The target is the HicB-like antitoxin of toxin-antitoxin system domain-containing protein from Bacillaceae.

Target sequence: MTQYPVIYYYEARVMKEDYTMHVVFPDLKAVGLSASTAGNDREDAREAAQDLLAIAIDMAVDEGKTMPEATPIEKVDIAQFYVEEEVGKPFRIEVEYISV

Starting minibinder sequence: SIAEAVEIAVKAIISYLLRQPNVSHRTVNLLRVLFRAAQGADYERIKSGLSKLIEVLKEEGEDTSVVERISSKTLDVIDNGNIEIDLDALLNN

Backbone model:
């Protein structure tokens, strides 16, 4: 089972004493996933990442496409992806492999 | 089977929406719920999820015509067992 790195960007909420997490897969645009997602905490964010990866795999299978090659976690360029419109200035960034 | 047809229809909605630019996080969360409900053939949750999805898309000012057509066919499969699906017609009409 191929693992894909996911990037979690933690962004503080101005109106609350908490944060939100943006979930970005560097590799899934190749199968048509242009969306990112969010989570309220690490458990929620990991569950969202697992769901998105499962959906991406199903989309690839249904379209007769192969999944893209996974970026090795040590080569993930977190600076490249946090500049996107949906990712603000994060106070914490984490990367992990996700498989389903 | 009915379960297979429902999965085809729900996955078509999911694929259609995830390919749009700037899909809201509210919408993505509803698609996650629908994906899991379809895998489990949880028809009550599929029906309520589809209804909420259309409501959210309308609140966001999005065009709901494709999603409404596929949702209507999904209900037809669930309620009446009409399992034949023409995805090209639903996506393009």
């Amino acid at each position: 089972m191929t693992q894909y790195p996911v990037i979690y960007y933690y962004e503080a909420r101005v109106m609350k004493e908490d944060y939100t997490m943006h979930v970005v897969f560097p590799d899934l645009k190749a199968v048509g996933l242009s969306a990112s997602t969010a989570g309220n905490d690490r458990e929620d964010a990991r569950e969202a990442a697992q769901d998105l990866l499962a959906i991406a795999i199903d989309m690839a299978v249904d379209e007769g496409k192969t999944m893209p090659e996974a970026t090795p976690i040590e080569k993930v360029d977190i600076a490249q992806f946090y500049v996107e419109e949906e990712v603000g200035k994060p106070f914490r960034i984490e990367v992990e492999y996700i498989s389903v | 089977s009915i379960a297979e047809a429902v999965e085809i229809a729900v996955k078509a909605i999911i694929s259609y929406l995830l390919r749009q630019p700037n899909v809201s996080h509210r919408t993505v969360n509803l698609l996650r719920v629908l994906f899991r409900a379809a895998q489990g053939a949880d028809y009550e949750r599929i029906k309520s999820g589809l209804s909420k999805l259309i409501e959210v898309l309308k609140e966001e000012g999005e065009d709901t015509s494709v999603v409404e057509r596929i949702s209507s066919k999904t209900l037809d499969v669930i309620d009446n067992g009409n399992i034949e699906i023409d995805l090209d017609a639903l996506l393009n009409n």

Every structure and every verdict on binding here comes from a computed prediction, not a measurement.

## Positions 18 and 32

What does Leu18→His + Arg32→Trp do to the binder? Predicted affinity falls sharply. In the starting design, Leu18 on helix 1 rests against target Leu33, while Arg32 on helix 2 touches target Ala48 and forms a salt bridge with Asp51. The variant has no reliable pose, and losing either the oily contact or the charge pair could be responsible.

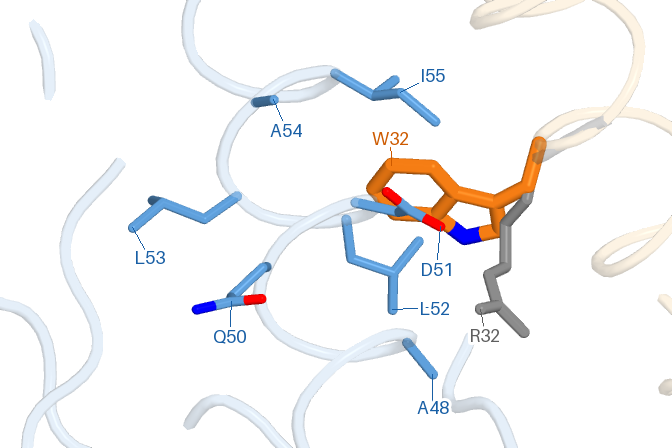
Arg32→Trp overlaid on the earlier pose near target Ala48 and Asp51, with the old side chain gray, the new one orange and target residues blue. In every panel, a dashed line is a polar contact in that particular model; the text follows the consensus of the predictions, so the two can differ.

## Glycine at 11

How does Lys11→Gly fare in helix 1? Predicted binding is far weaker. Lys11 forms a salt bridge with target Asp58, which glycine, lacking a side chain, cannot replace.

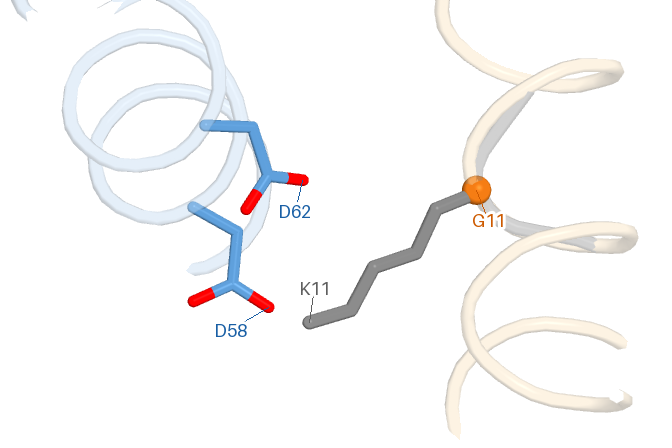
Lys11→Gly overlaid on the earlier pose beside target Asp58 and Asp62.

## Asparagine at 39

Does Gln39→Asn in helix 2 matter? It is expected to help, and this variant becomes the current lead. Neither amide steadily touches the target. Elsewhere, binder Val28 gains contact with target Thr37, and binder Gln20 loses a backbone hydrogen bond to target Ser34. These shifts don't clearly explain the gain.

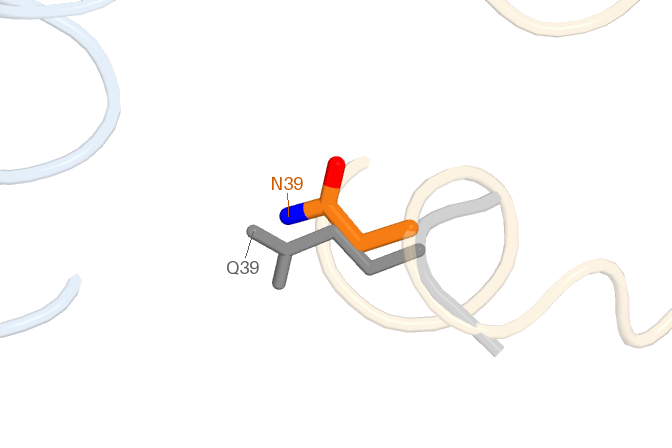
Gln39→Asn, with no target residue close enough to draw.

## Leucine at 19

What about Arg19→Leu in helix 1? The swap is predicted to destabilize the complex greatly. Arg19 lies against target Met59 and pairs with Glu63. Leucine ends an awkward closeness to the target's positive Lys65, but giving up the salt bridge probably costs more.

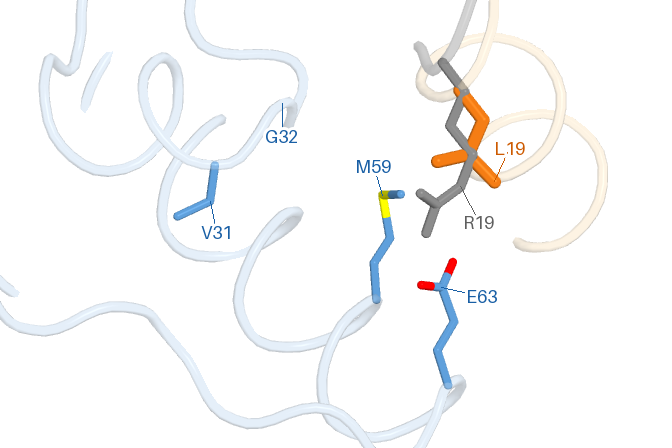
Arg19→Leu near target Met59 and Glu63.

## Valine at 36

What follows from Arg36→Val in helix 2? Predicted affinity falls. The salt bridge to target Asp51 disappears, and the binder adopts a different pose with Val36 against target Ser34. That charge pair may help set the binder's orientation.

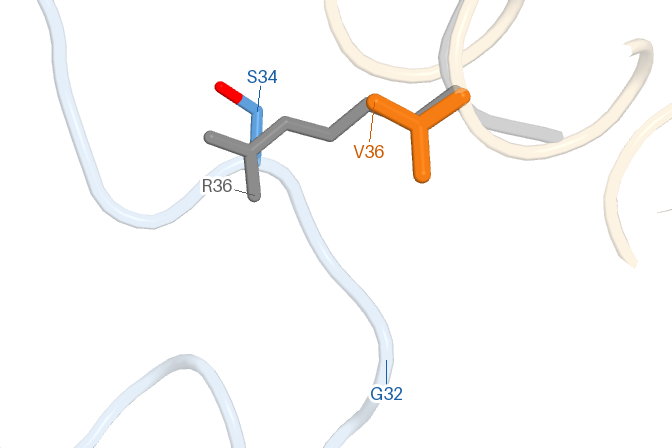
Arg36→Val near target Gly32 and Ser34, with the old binder overlaid on the new pose.

## Methionine at 36

And Arg36→Met? It is expected to hurt badly, and no convincing pose emerges. Methionine is long and flexible like arginine but neutral, suggesting that target Asp51 needs charge as well as reach.

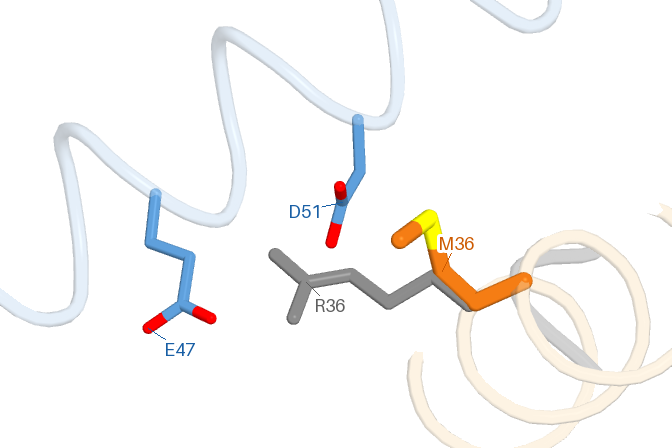
Arg36→Met overlaid on the earlier pose near target Glu47 and Asp51.

## Positions 23 and 32

Where does Val23→Leu + Arg32→Glu take the design? Predicted binding is much weaker. In the current lead, loop residue Val23 touches target Ala35 and Arg32 pairs with target Asp51. Glutamate would set acid against acid, a plausible cause, though the bulkier leucine may contribute.

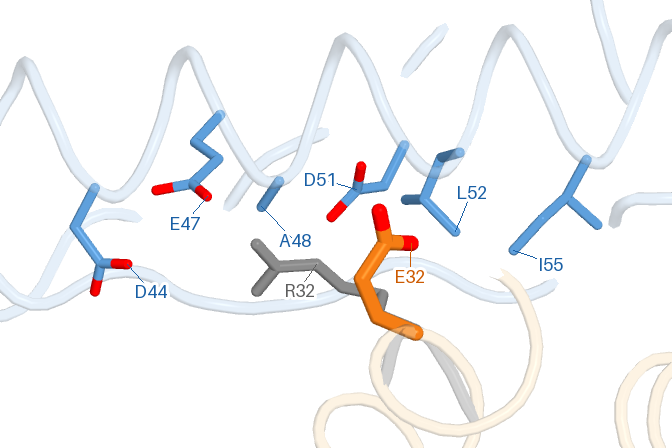
Arg32→Glu overlaid on the earlier pose near target Glu47, Ala48 and Asp51.

## Alanine at 11

How does Lys11→Ala compare with the current lead? Predicted affinity drops steeply. Alanine suits a helix much better than glycine does, so the likelier problem with both is the missing salt bridge to target Asp58.

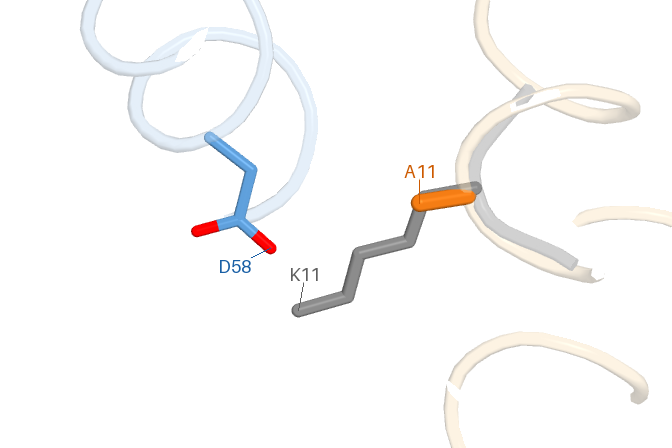
Lys11→Ala beside target Asp58.

## Methionine at 32

What does Arg32→Met do alone? It is predicted to weaken binding greatly. Methionine could in principle cover target Ala48, but it cannot pair with Asp51, and the binder has no dependable placement. This single swap points to a need for arginine's charged tip.

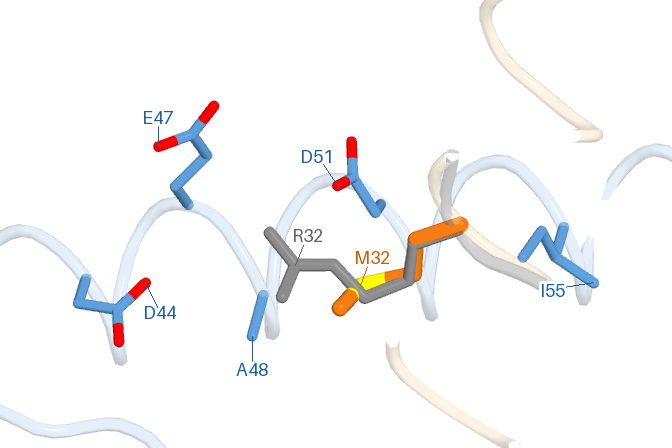
Arg32→Met overlaid on the earlier pose near target Ala48 and Asp51.

## Positions 19 and 35

What about Arg19→Lys + Phe35→Tyr? Predicted affinity rises, and both swaps join the current lead. Lys19 keeps the contact with target Met59 and the salt bridge to Glu63, without arginine's closeness to target Lys65.

On helix 2, Tyr35 covers target Ala54, Ile55 and Asp58 as phenylalanine does, and adds a hydrogen bond to Asp58, for which its hydroxyl is well suited. Binder Ser15 also gains a hydrogen bond to target Glu63. Either swap could account for the benefit.

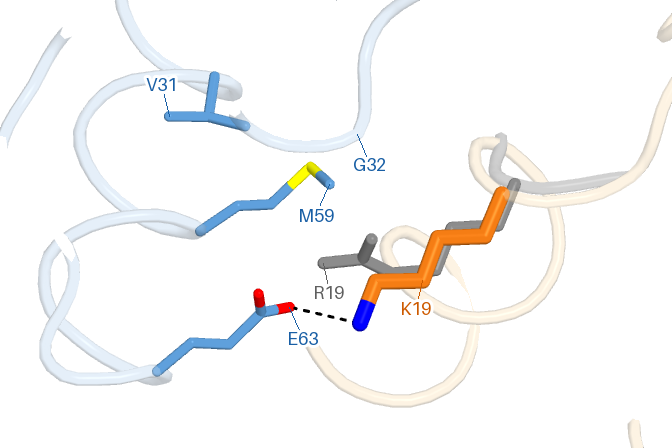
Arg19→Lys near target Met59 and Glu63.

## Positions 15, 23 and 75

How does Ser15→Ala + Val23→Ile + Leu75→Val fare? The trio is predicted to stabilize the complex and is carried forward. Ala15 in helix 1 stays against target Met59 but gives up the hydrogen bond to Glu63. Ile23 keeps the contact with target Ala35, and position 75 in helix 4 has no steady contact before or after.

Nearby, binder Leu18 gains backbone-to-backbone hydrogen bonds with target Ser34 and Ala35, and binder Pro21 settles against that serine. A closer fit to this target loop may explain the gain, though no single swap can be credited.

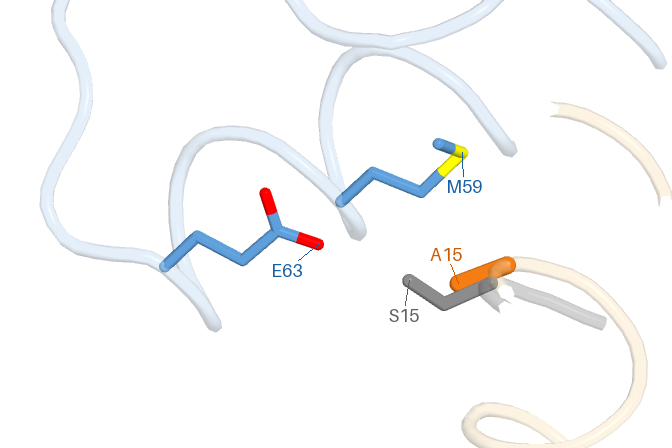
Ser15→Ala beside target Met59 and Glu63.

## Positions 21, 28 and 29

What comes of Pro21→Met + Val28→Lys + Asn29→Ser? Predicted binding is far weaker. In the current lead, loop residue Pro21 meets target Ser34. On helix 2, Val28 touches target Thr37, while Asn29 hydrogen-bonds to that threonine and to the backbone of target Ala38. A looser loop, a crowded lysine or serine's shorter reach might each interfere, but there is no trustworthy pose to tell them apart.

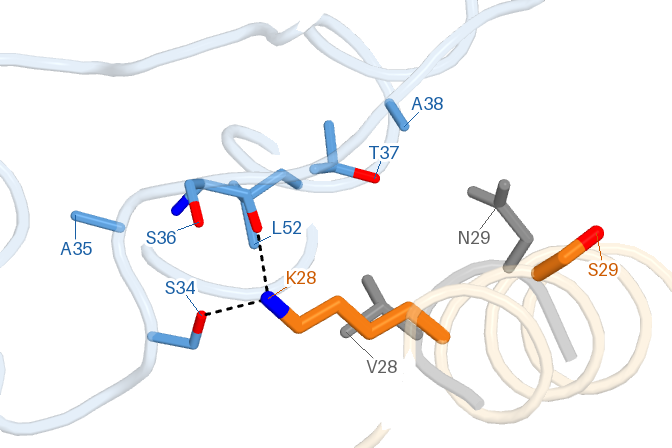
Val28→Lys + Asn29→Ser near target Ser36, Thr37 and Ala38.

## Positions 15 and 35

What if Ala15→Ser + Tyr35→Phe restores two starting residues? Predicted affinity falls a long way. Ser15 only grazes target Met59 and Glu63, and Phe35 keeps its packing but lacks the hydrogen bond to target Asp58. Binder His25 gains a hydrogen bond to target Ser36, yet binder Leu18 loses its backbone bonds and Lys19 leaves target Gly32. The damage seems to spread beyond the swapped sites.

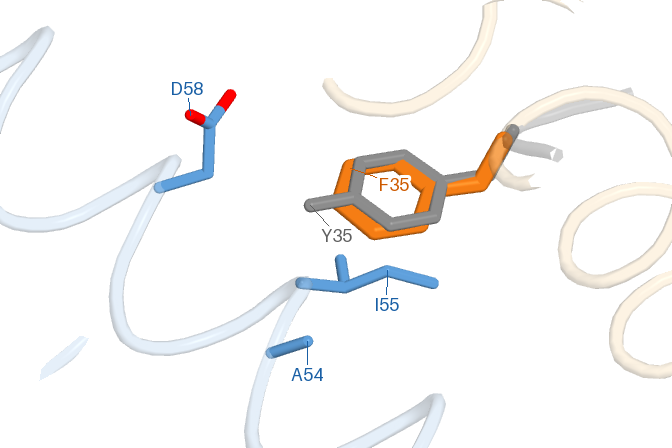
Tyr35→Phe beside target Ala54, Ile55 and Asp58.

## Positions 25, 33 and 51

Does His25→Ile + Val33→Tyr + Ser51→Glu change things? It is expected to hurt a great deal. On helix 2, Ile25 still touches target Thr37 and Ala38, but lacks histidine's contact with target His22 and backbone hydrogen bond to Thr37. Binder Leu18's backbone bonds and Lys19's contact with target Gly32 vanish again. Binder positions 33 and 51 make no steady contact either way, so Ile25 is the likeliest cause, though unproven.

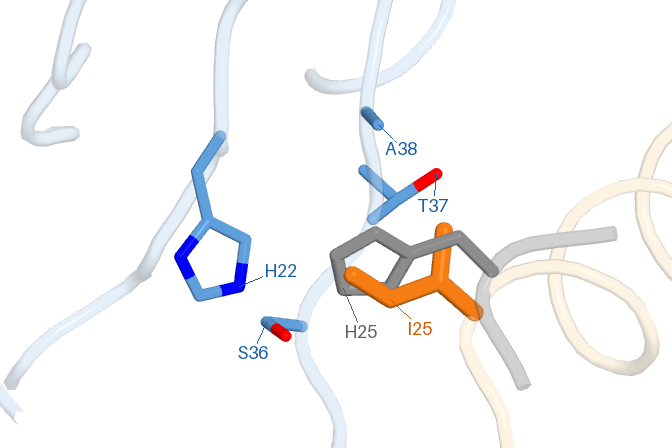
His25→Ile near target His22, Thr37 and Ala38.

## Glutamine at 11

What is the effect of Lys11→Gln? It is predicted to weaken binding severely. In the current lead, Lys11 lies along target Asp58 and pairs with Asp62. Glutamine merely brushes that helix, and binder His25 and Asn29 lose hydrogen bonds to target Thr37 and Ala38, respectively. Polarity without charge appears insufficient.

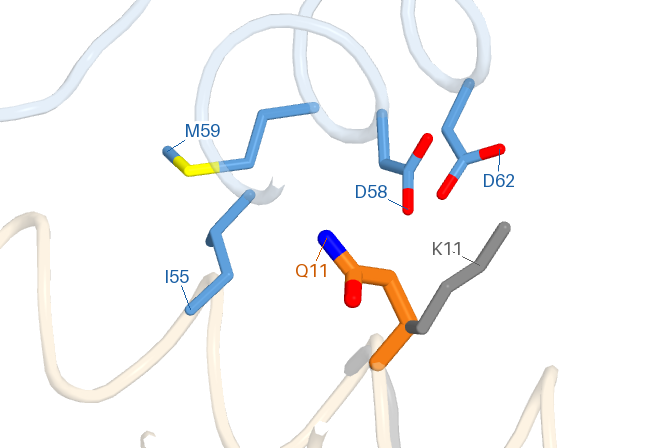
Lys11→Gln near target Asp58 and Asp62.

## Positions 14, 19 and 35

How does Ile14→Lys + Lys19→Met + Tyr35→Phe turn out? Predicted affinity drops sharply. The pose changes, and none of the new residues holds a steady contact. The variant puts a charge where Ile14 of helix 1 meets target Ile55, and removes the polar partners of target Glu63 and Asp58. Any of these could contribute.

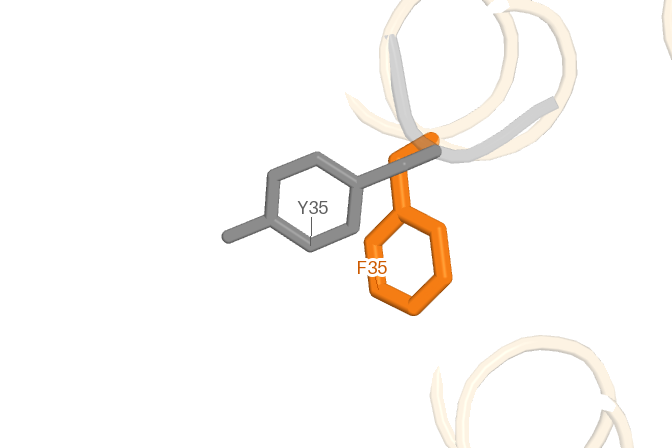
Tyr35→Phe with the old binder overlaid on the new pose and no target residue close enough to draw.

## Positions 15, 18 and 36

What happens with Ala15→Pro + Leu18→Tyr + Arg36→Tyr? The set is predicted to destabilize the complex greatly, leaving no credible pose. Proline may distort helix 1 beside target Met59, Tyr18 may be too bulky against target Leu33, and Tyr36 cannot form the salt bridge to target Asp51. Their effects cannot be separated.

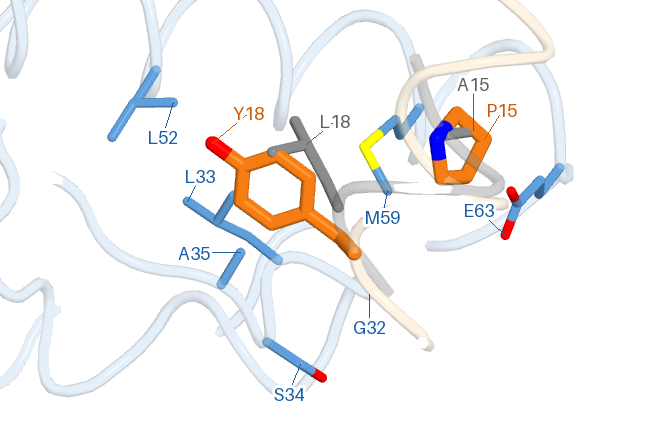
Ala15→Pro + Leu18→Tyr overlaid on the earlier pose near target Leu33, Ser34 and Met59.

## What the predictions favor

The best design carries Ser15→Ala + Arg19→Lys + Val23→Ile + Phe35→Tyr + Gln39→Asn + Leu75→Val, and its predicted binding is far stronger than the starting design's.

Final sequence: SIAEAVEIAVKAIIAYLLKQPNISHRTVNLLRVLYRAANGADYERIKSGLSKLIEVLKEEGEDTSVVERISSKTVDVIDNGNIEIDLDALLNN

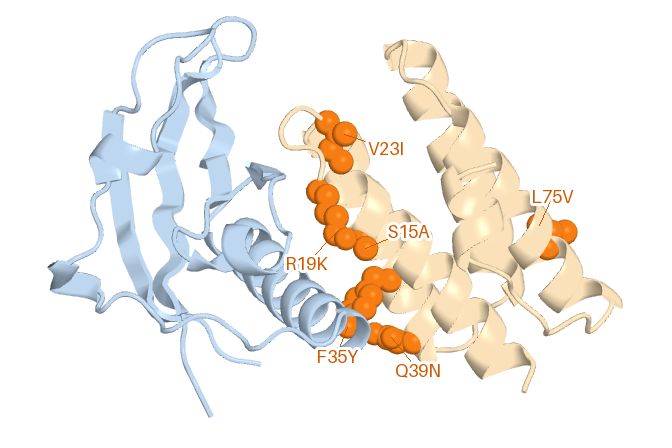
The final complex, with the target pale blue, the binder pale orange and side chains that differ from the start as orange spheres.

The predictions favor positive binder side chains facing the target's acids: Lys11 by Asp58 and Asp62, Lys19 by Glu63, and Arg32 and Arg36 by Asp51. Between them, the best binder sets nonpolar Ile14 against target Ile55 and small Ala15 against target Met59, while Tyr35 offers both a ring for packing and a hydroxyl for target Asp58.

Along the target's stretch from Leu33 to Ala38, the favored binder uses nonpolar Leu18, Pro21, Ile23 and Val28, with hydrogen bonds from Asn29 and the backbones of Leu18 and His25. These uncharged positions change only in combined swaps, so their individual preferences are less certain.

The predictions caution against proline in helix 1, lysine at the nonpolar contacts, and changes that loosen Leu18's backbone bonds. Most clearly, they disfavor removing the positive charge at binder position 11, 19, 32 or 36.